# Shaping a helical minibinder against an archaeal monooxygenase

The target is an antibiotic biosynthesis monooxygenase from Euryarchaeota, with this sequence: MAIMRLWHGRIPREKGDAYERFLIERAVLDYSSVGGLLKLYFTRRDEDNETHFLLVTIWDSWESIKKFAGENPELAKYYLEDDKFLLEKEKYVQHYEIFYER

The starting design is a minibinder of 81 residues: MSRREIEEEIARLKALIAWLIEDIPVFDRRVKEVKRKIAGGPGGEELKDLREDLDMNSNFYIRSKEALKLARKKLAEVEAQ

The two are predicted to dock like this:
Amino acid sequence: MAIMRLWHGRIPREKGDAYERFLIERAVLDYSSVGGLLKLYFTRRDEDNETHFLLVTIWDSWESIKKFAGENPELAKYYLEDDKFLLEKEKYVQHYEIFYER
Amino acid sequence: MSRREIEEEIARLKALIAWLIEDIPVFDRRVKEVKRKIAGGPGGEELKDLREDLDMNSNFYIRSKEALKLARKKLAEVEAQ
Repeated sequence: MAIMRLWHGRIPREKGDAYERFLIERAVLDYSSVGGLLKLYFTRRDEDNETHFLLVTIWDSWESIKKFAGENPELAKYYLEDDKFLLEKEKYVQHYEIFYER
Repeated sequence: MSRREIEEEIARLKALIAWLIEDIPVFDRRVKEVKRKIAGGPGGEELKDLREDLDMNSNFYIRSKEALKLARKKLAEVEAQ
């Protein structure tokens, strides 16, 4: 059964474009290198003072997620560069089992 | 691939390689630091947190080294076109 993994981050509004580029250059290829990734949707929503990023990935199994995130898959994964951008580092990500897709 | 598509792929691979070269030694040092803290004999929640840190930083280190090797191989292949 496929699993959706949701990572959320918020950054100062003025850093939104730079972080988007960083995610494309560093994170998209990192996620995509893992066998079992089915789909990837990196998304953003701009607010007055902050930009919110939601990184949505769909995986074929928990084993594939663990290959990406380690043995504790509920923990959020952060690159070194995230410290230059993020207003906070959320400790956990959310996972949802997909019971219907069209 | 068109010449433009080849040049774009080369640029993307070079950017990834640059990030990985910068990241790898930092994660290596973090792994060593966490191992020293665990060797100091912490208990309870501190040990649990350190084990999680070790797992995360070790995973990053190992994956980054593998990614660097693969990215260099792909770059050489694309540049030979």

The site spans a target helix, running through F22, R26, L29, D30 and S33, and a loop-rich target segment from K67 to E81. On binder helix 1, W19 lies against target F22, R26 and E81, while binder V26 and F27 meet target L80. Binder helix 2 follows the loop and reaches across to target D30 and S33.

All structures here are predictions, and every verdict on binding is computed from them rather than measured. Each trial is compared with the best design so far, called the incumbent.

## Charged contacts on both helices

Trial 1 substitutes D to F at position 23. This helix 1 aspartate forms a salt bridge with target R26 and touches target L80, although it sits near the like charge of target E81. Predicted binding is sharply reduced, and the variant has no reliable placement on the target. Pairing with the arginine probably matters more than relieving the repulsion, and the ring may also be too bulky.

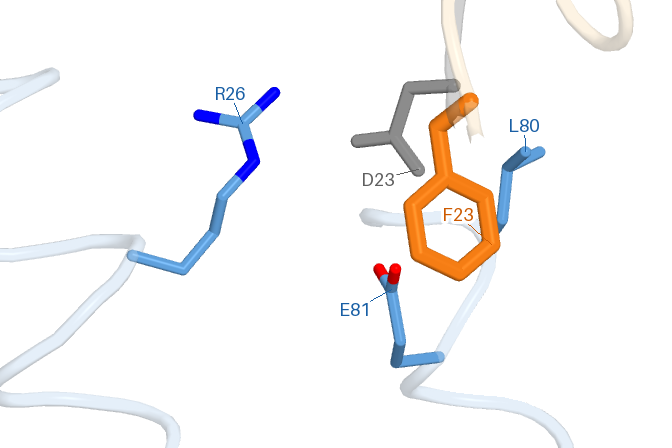
D to F at position 23, overlaid on the earlier pose, with the old side chain gray, the new one orange and target R26, L80 and E81 blue. These views use one predicted model apiece and draw its polar contacts as dashes; the discussion ignores those that don't recur across predictions.

Trial 2 makes R to K at position 63, on helix 2. The arginine forms a salt bridge with target D30, hydrogen bonds to that residue's backbone and to target S33, and rests on target F68. The result is a large predicted loss, with no dependable bound structure. Since lysine keeps the charge, the site seems to need arginine's broad guanidinium group, which can donate hydrogen bonds in several directions.

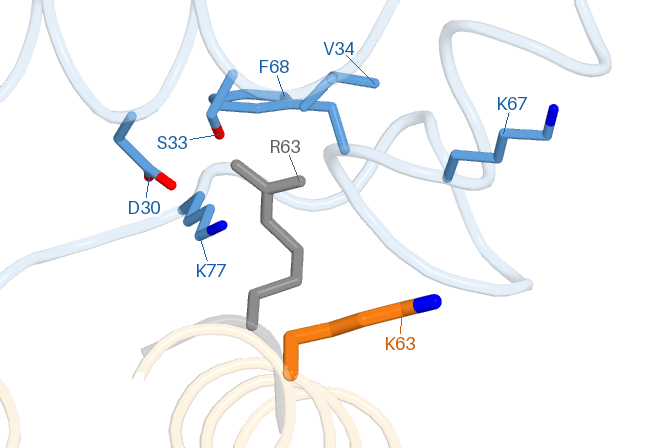
R to K at position 63, near target D30, S33 and F68.

In trial 3 the substitution is D to Y at position 55. The helix 2 aspartate nestles against target G70 and E71, hydrogen bonding to the target's E71 backbone and to N72. Predicted binding falls steeply, and the binder's position becomes uncertain. A large aromatic ring is likely a poor match for a turn that offers close polar contacts.

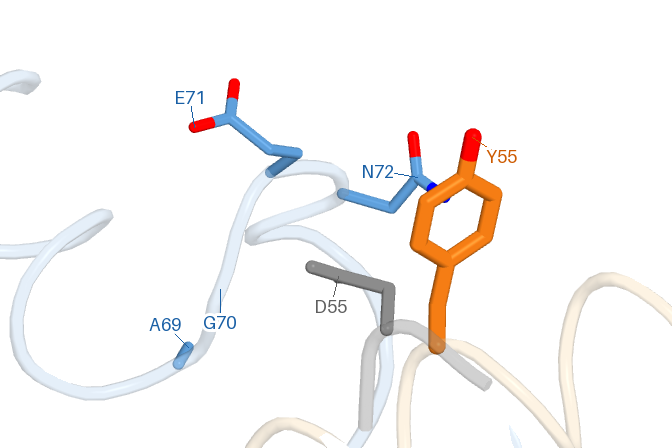
D to Y at position 55, beside target G70, E71 and N72.

## The target loop and the edges of the site

Trial 4 combines M to H at position 56 with E to R at position 66, both on helix 2. The methionine touches target L75, while the glutamate has no consistent partner. Predicted binding is improved, and both substitutions enter the incumbent.

Binder H56 lies against target K77 and Y78 and hydrogen bonds to the latter's backbone, while binder R66 reaches target S33 and V34. Elsewhere, binder W19 gains a hydrogen bond to target E81 and binder L20 meets target R26, though binder D55 draws away from target G70 and E71. Either substitution could account for the gain, and this trial cannot separate them.

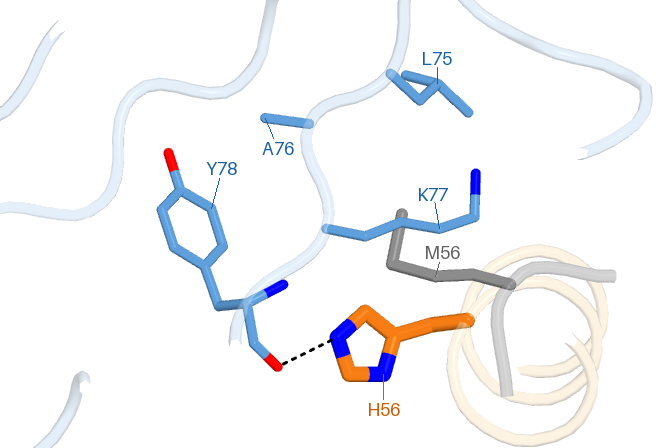
M to H at position 56, with target L75, K77 and Y78.

Trial 5 tests R to K at position 30, where the helix 1 arginine only grazes target L80. Predicted binding is essentially unchanged, so the incumbent stays. The lysine makes no lasting contact, which suggests that this position is peripheral. The same exchange is costly at binder position 63, so how conservative a substitution is depends on its surroundings.

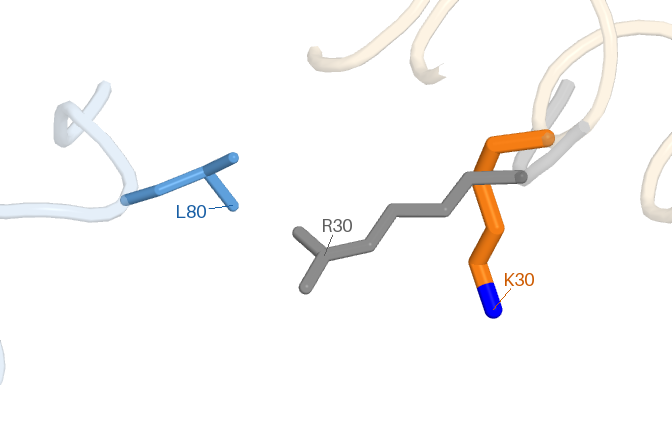
R to K at position 30, near target L80.

Trial 6 introduces D to E at position 55. In the incumbent, this aspartate forms a salt bridge with target K77. There is no clear predicted gain or loss, and aspartate is retained. Glutamate touches target K77 and N72, hydrogen bonding to the latter and to the target backbone at E71 and N72. These bonds may offset the missing salt bridge: unlike tyrosine, a slightly longer acid appears to fit the turn.

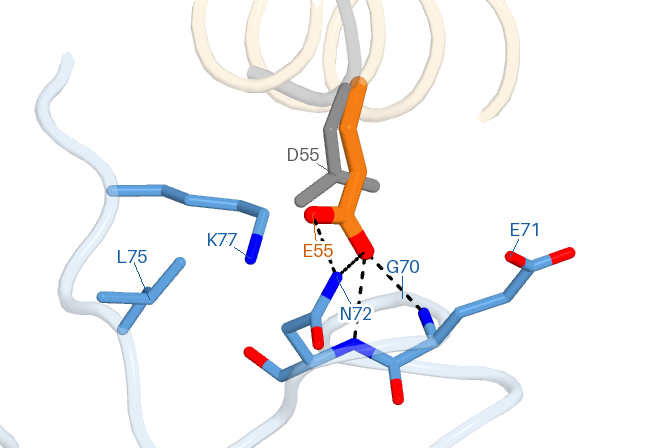
D to E at position 55, among target E71, N72 and K77.

## Facing the target helix

Trial 7 pairs H to F at position 56 with A to W at position 67. The histidine holds the backbone of target Y78, and the alanine, further along helix 2, touches target L29. Predicted binding is greatly reduced, and no convincing complex emerges. Phenylalanine cannot make the histidine's hydrogen bond, and tryptophan may crowd the target helix, so either or both could be responsible.

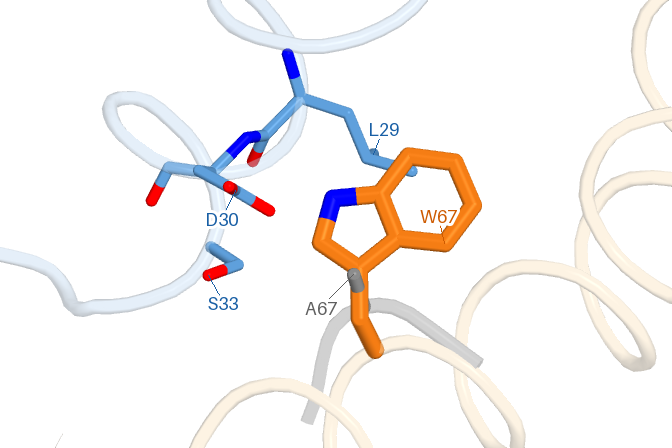
A to W at position 67, overlaid on the earlier pose beside target L29, D30 and S33.

Trial 8 makes R to W at position 63. The arginine now lies against target D30 and F68 and hydrogen bonds to the latter's backbone. A large predicted loss follows, leaving the bound arrangement unresolved. Tryptophan offers a flat surface, but it probably cannot stand in for a charged group on a flexible stalk.

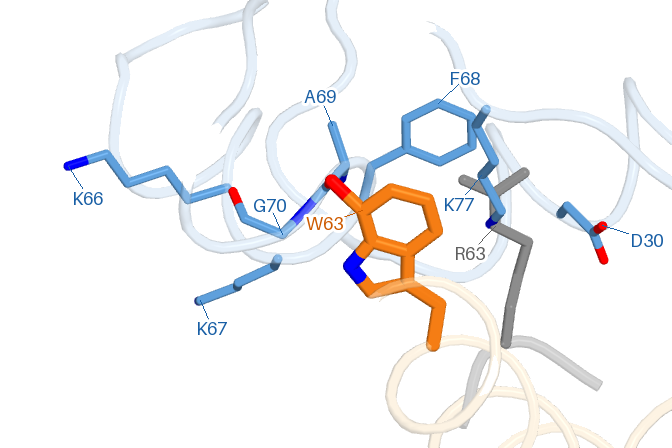
R to W at position 63, with target D30, K67 and F68.

In trial 9 the substitution is L to H at position 20, a helix 1 residue that leans on target R26. Predicted binding drops markedly, and the variant cannot be placed with confidence. Leucine plausibly covers the hydrocarbon portion of that arginine, a role for which a polar ring is less suited.

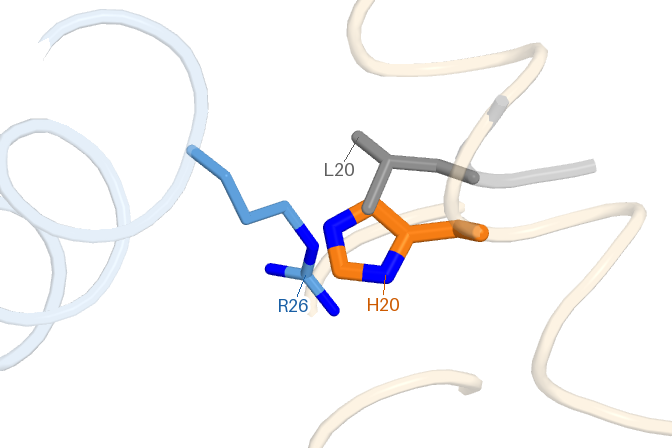
L to H at position 20, next to target R26.

Trial 10 tests R to Q at position 66, where the arginine contacts target S33 and V34. Predicted binding is reduced, and arginine stays. Glutamine finds no regular partner, and the hydrogen bonds from binder W19 to target E81 and from binder H56 to target Y78 disappear. Arginine may therefore help seat the whole binder. This supports a role for it in trial 4, without excluding one for the histidine.

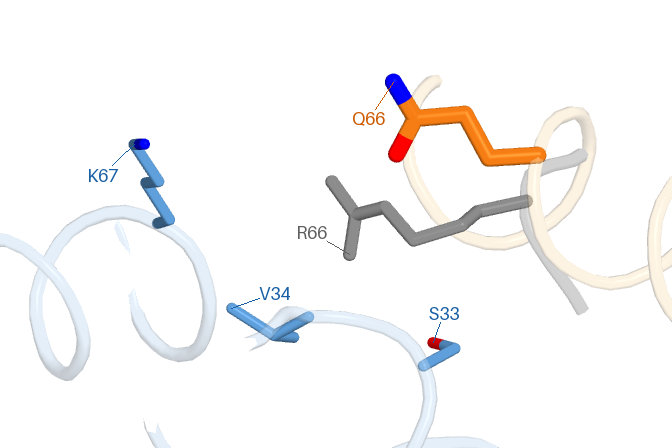
R to Q at position 66, near target S33, V34 and K67.

Trial 11 substitutes R to Y at position 63, replacing the side chain that spans target D30 and F68. The predicted loss is large, and no trustworthy pose results. Taken with lysine and tryptophan, this suggests that neither charge alone nor a ring with a hydrogen bond donor reproduces what arginine supplies.

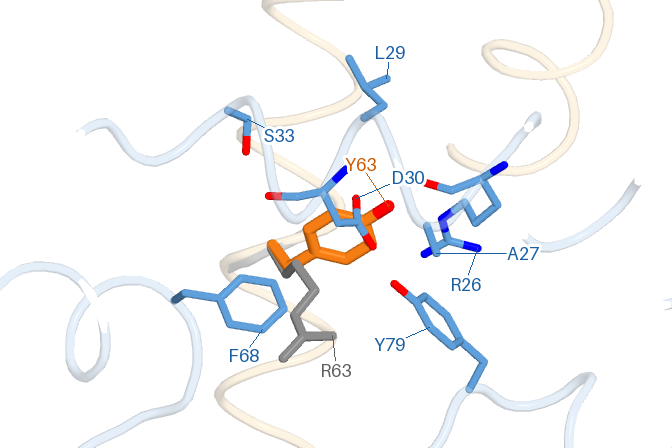
R to Y at position 63, overlaid on the earlier pose among target D30, S33, F68 and Y79.

Trial 12 introduces A to S at position 67, where the alanine touches target L29. This brings a predicted gain, and serine joins the incumbent. It preserves that contact and adds a hydrogen bond to target D30, while binder K74 also comes to rest on target L29. The hydroxyl likely helps by reaching a nearby polar partner with very little added bulk.

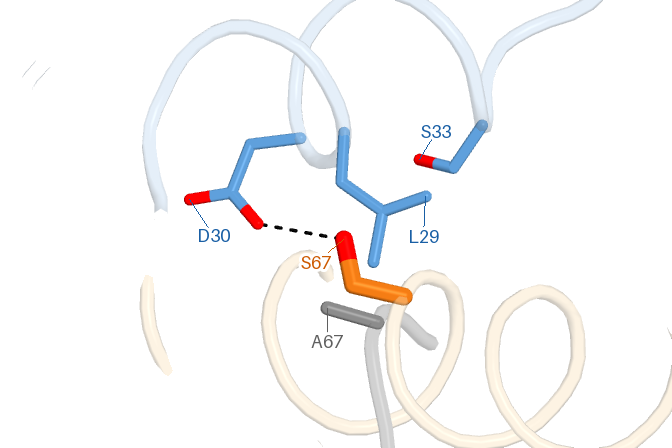
A to S at position 67, beside target L29, D30 and S33.

## Along the target segment from F68 to L80

Trial 13 makes F to L at position 27, on helix 1, where the ring sits against target L80. Predicted binding is strongly reduced. Leucine still touches that residue, but binder W19 loses its hydrogen bond to target E81, and binder N59 and F60 lose contact with target K77. Other contacts form, including a salt bridge from binder R63 to target D30. The smaller side chain may shift how the helices sit, though the contacts do not fully explain so large a loss.

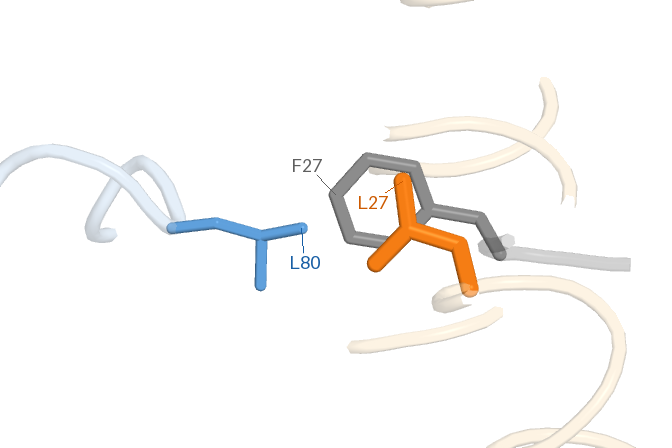
F to L at position 27, against target L80.

Trial 14 combines N to W at position 59 with A to M at position 71, both on helix 2. The asparagine hydrogen bonds to the backbone of target F68 and touches target A69 and K77, while the alanine just brushes target L29. Together they produce a large predicted loss.

Tryptophan spreads over target F68, A69, G70 and K77 without the backbone hydrogen bond, and methionine settles on target L29. Meanwhile binder L20, R63 and R66 lose packing against the target helix. Added bulk may displace useful contacts, but neither substitution can be singled out.

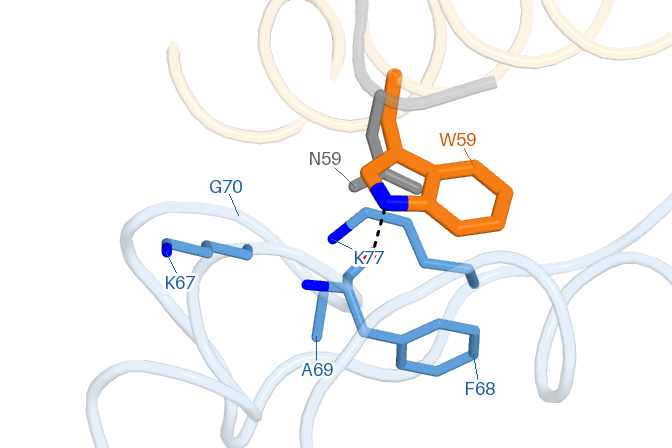
N to W at position 59, with target F68, A69, G70 and K77.

Trial 15 pairs E to K at position 33 with N to D at position 59. The helix 1 glutamate has no stable contact, whereas the asparagine bonds to the backbone of target F68. Predicted binding is much reduced. The lysine also lacks a partner, and the aspartate turns to a salt bridge with target K77 and a hydrogen bond to the backbone of target G70. Charged aspartate cannot donate a hydrogen bond as asparagine does, which is a plausible cause, although an effect of the charge reversal at binder position 33 remains possible.

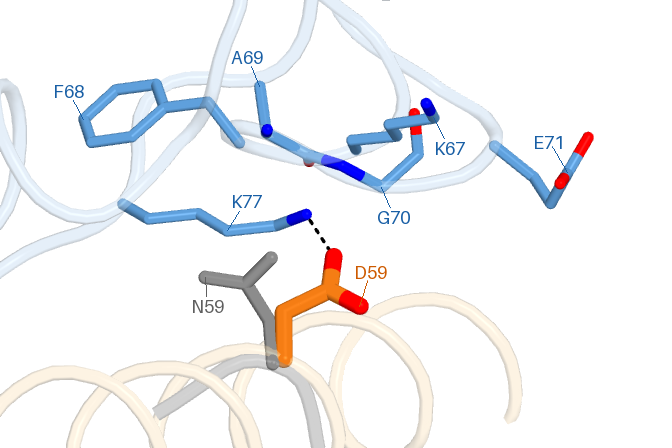
N to D at position 59, near target F68, G70 and K77.

In trial 16 the substitution is F to M at position 60, a helix 2 residue lying across target K77, Y78 and Y79. Predicted binding is improved, and methionine is carried forward. It keeps the same neighbors, while binder L16 meets target R26, binder D23 touches target L80 and binder E52 forms a salt bridge with target K91. Binder S67 gives up its contacts, and binder R63 its hydrogen bond to target F68. A flexible side chain perhaps fills this patch while letting both helices settle more favorably.

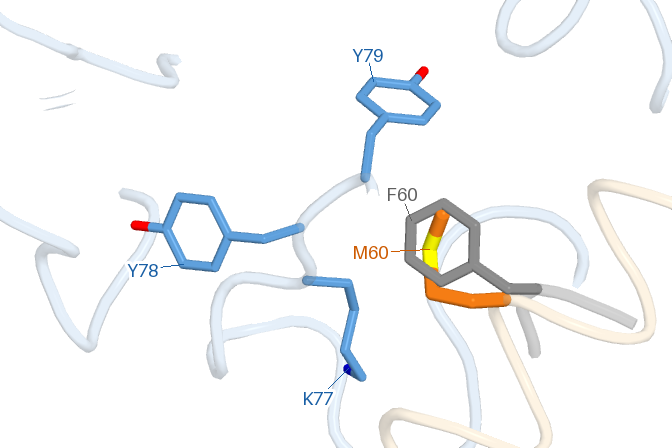
F to M at position 60, across target K77, Y78 and Y79.

Trial 17 tests H to E at position 56. The histidine touches target K77 and hydrogen bonds to the backbone of target Y78. The outcome is a predicted loss, even though glutamate keeps both interactions. Further along, binder R63 loses its salt bridge with target D30 as binder S67 regains a hydrogen bond there. That trade may be unfavorable, but the local contacts offer no explanation.

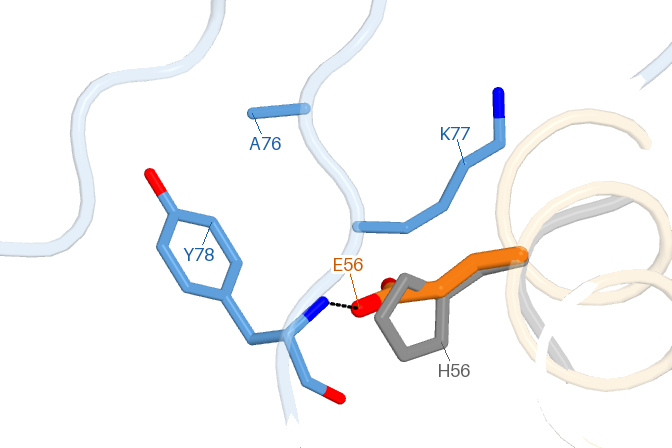
H to E at position 56, beside target A76, K77 and Y78.

Trial 18 combines H to Y at position 56 with R to W at position 63. The histidine contacts target K77 and Y78, and the arginine now pairs with target D30, rests on target F68 and hydrogen bonds to target Y79. Predicted binding is reduced by a wide margin. Tyrosine preserves the histidine's contacts, whereas tryptophan lies against target V34, K67 and F68 and leaves target D30 and Y79. Earlier trials point to the arginine's removal as the likelier cause, though tyrosine is not tested alone at position 56.

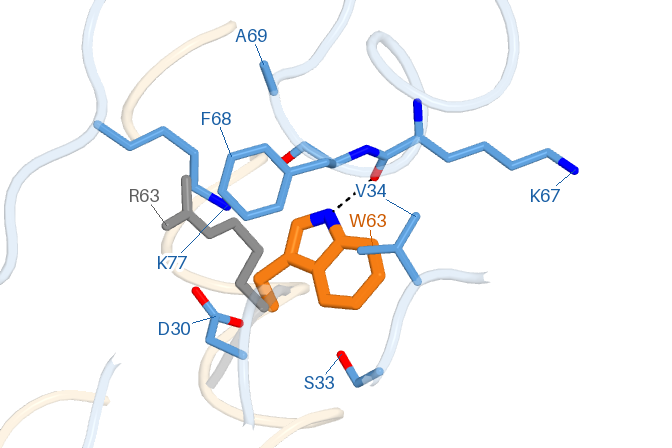
R to W at position 63, among target D30, V34, K67 and F68.

## The whole interface

The best design comes from trial 16. It carries M to H at position 56, F to M at position 60, E to R at position 66 and A to S at position 67. Its interface is modelled with confidence, and its predicted binding is greatly improved over the start.

Its sequence is: MSRREIEEEIARLKALIAWLIEDIPVFDRRVKEVKRKIAGGPGGEELKDLREDLDHNSNMYIRSKRSLKLARKKLAEVEAQ

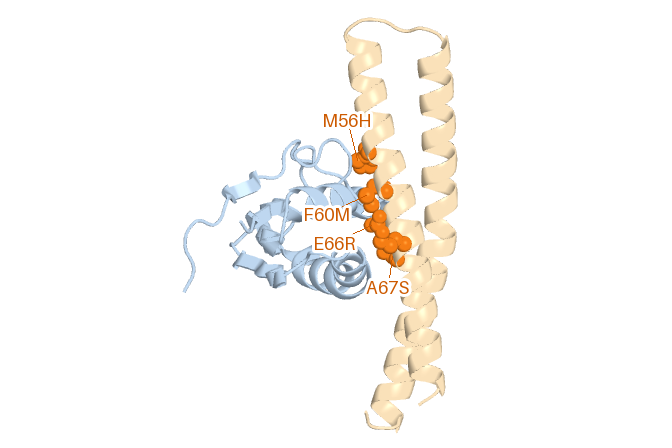
The final complex, with the target pale blue, the binder pale orange and side chains that differ from the start as orange spheres.

On binder helix 1, the predictions favor an acid at position 23 and a nonpolar leucine at 20 to engage target R26, with phenylalanine at 27 against target L80. Binder W19 sits against target F22 and E81, although no trial varies it.

On helix 2, they favor arginine at 63 for target D30 and F68, and another arginine at 66 beside target S33. The target loop is best served by an acid at binder position 55, histidine at 56 and flexible methionine at 60. Asparagine at 59 appears useful as a backbone partner, on the evidence of paired substitutions only. Small, polar serine is preferred to alanine at 67, though its hydrogen bond is absent from the final model.

The predictions disfavor aromatic rings in place of the charged binder residues at 23, 55 and 63, and histidine at 20. They also caution against seemingly mild exchanges, such as lysine at 63 or leucine at 27, where this target appears to need a particular shape as well as a particular chemistry.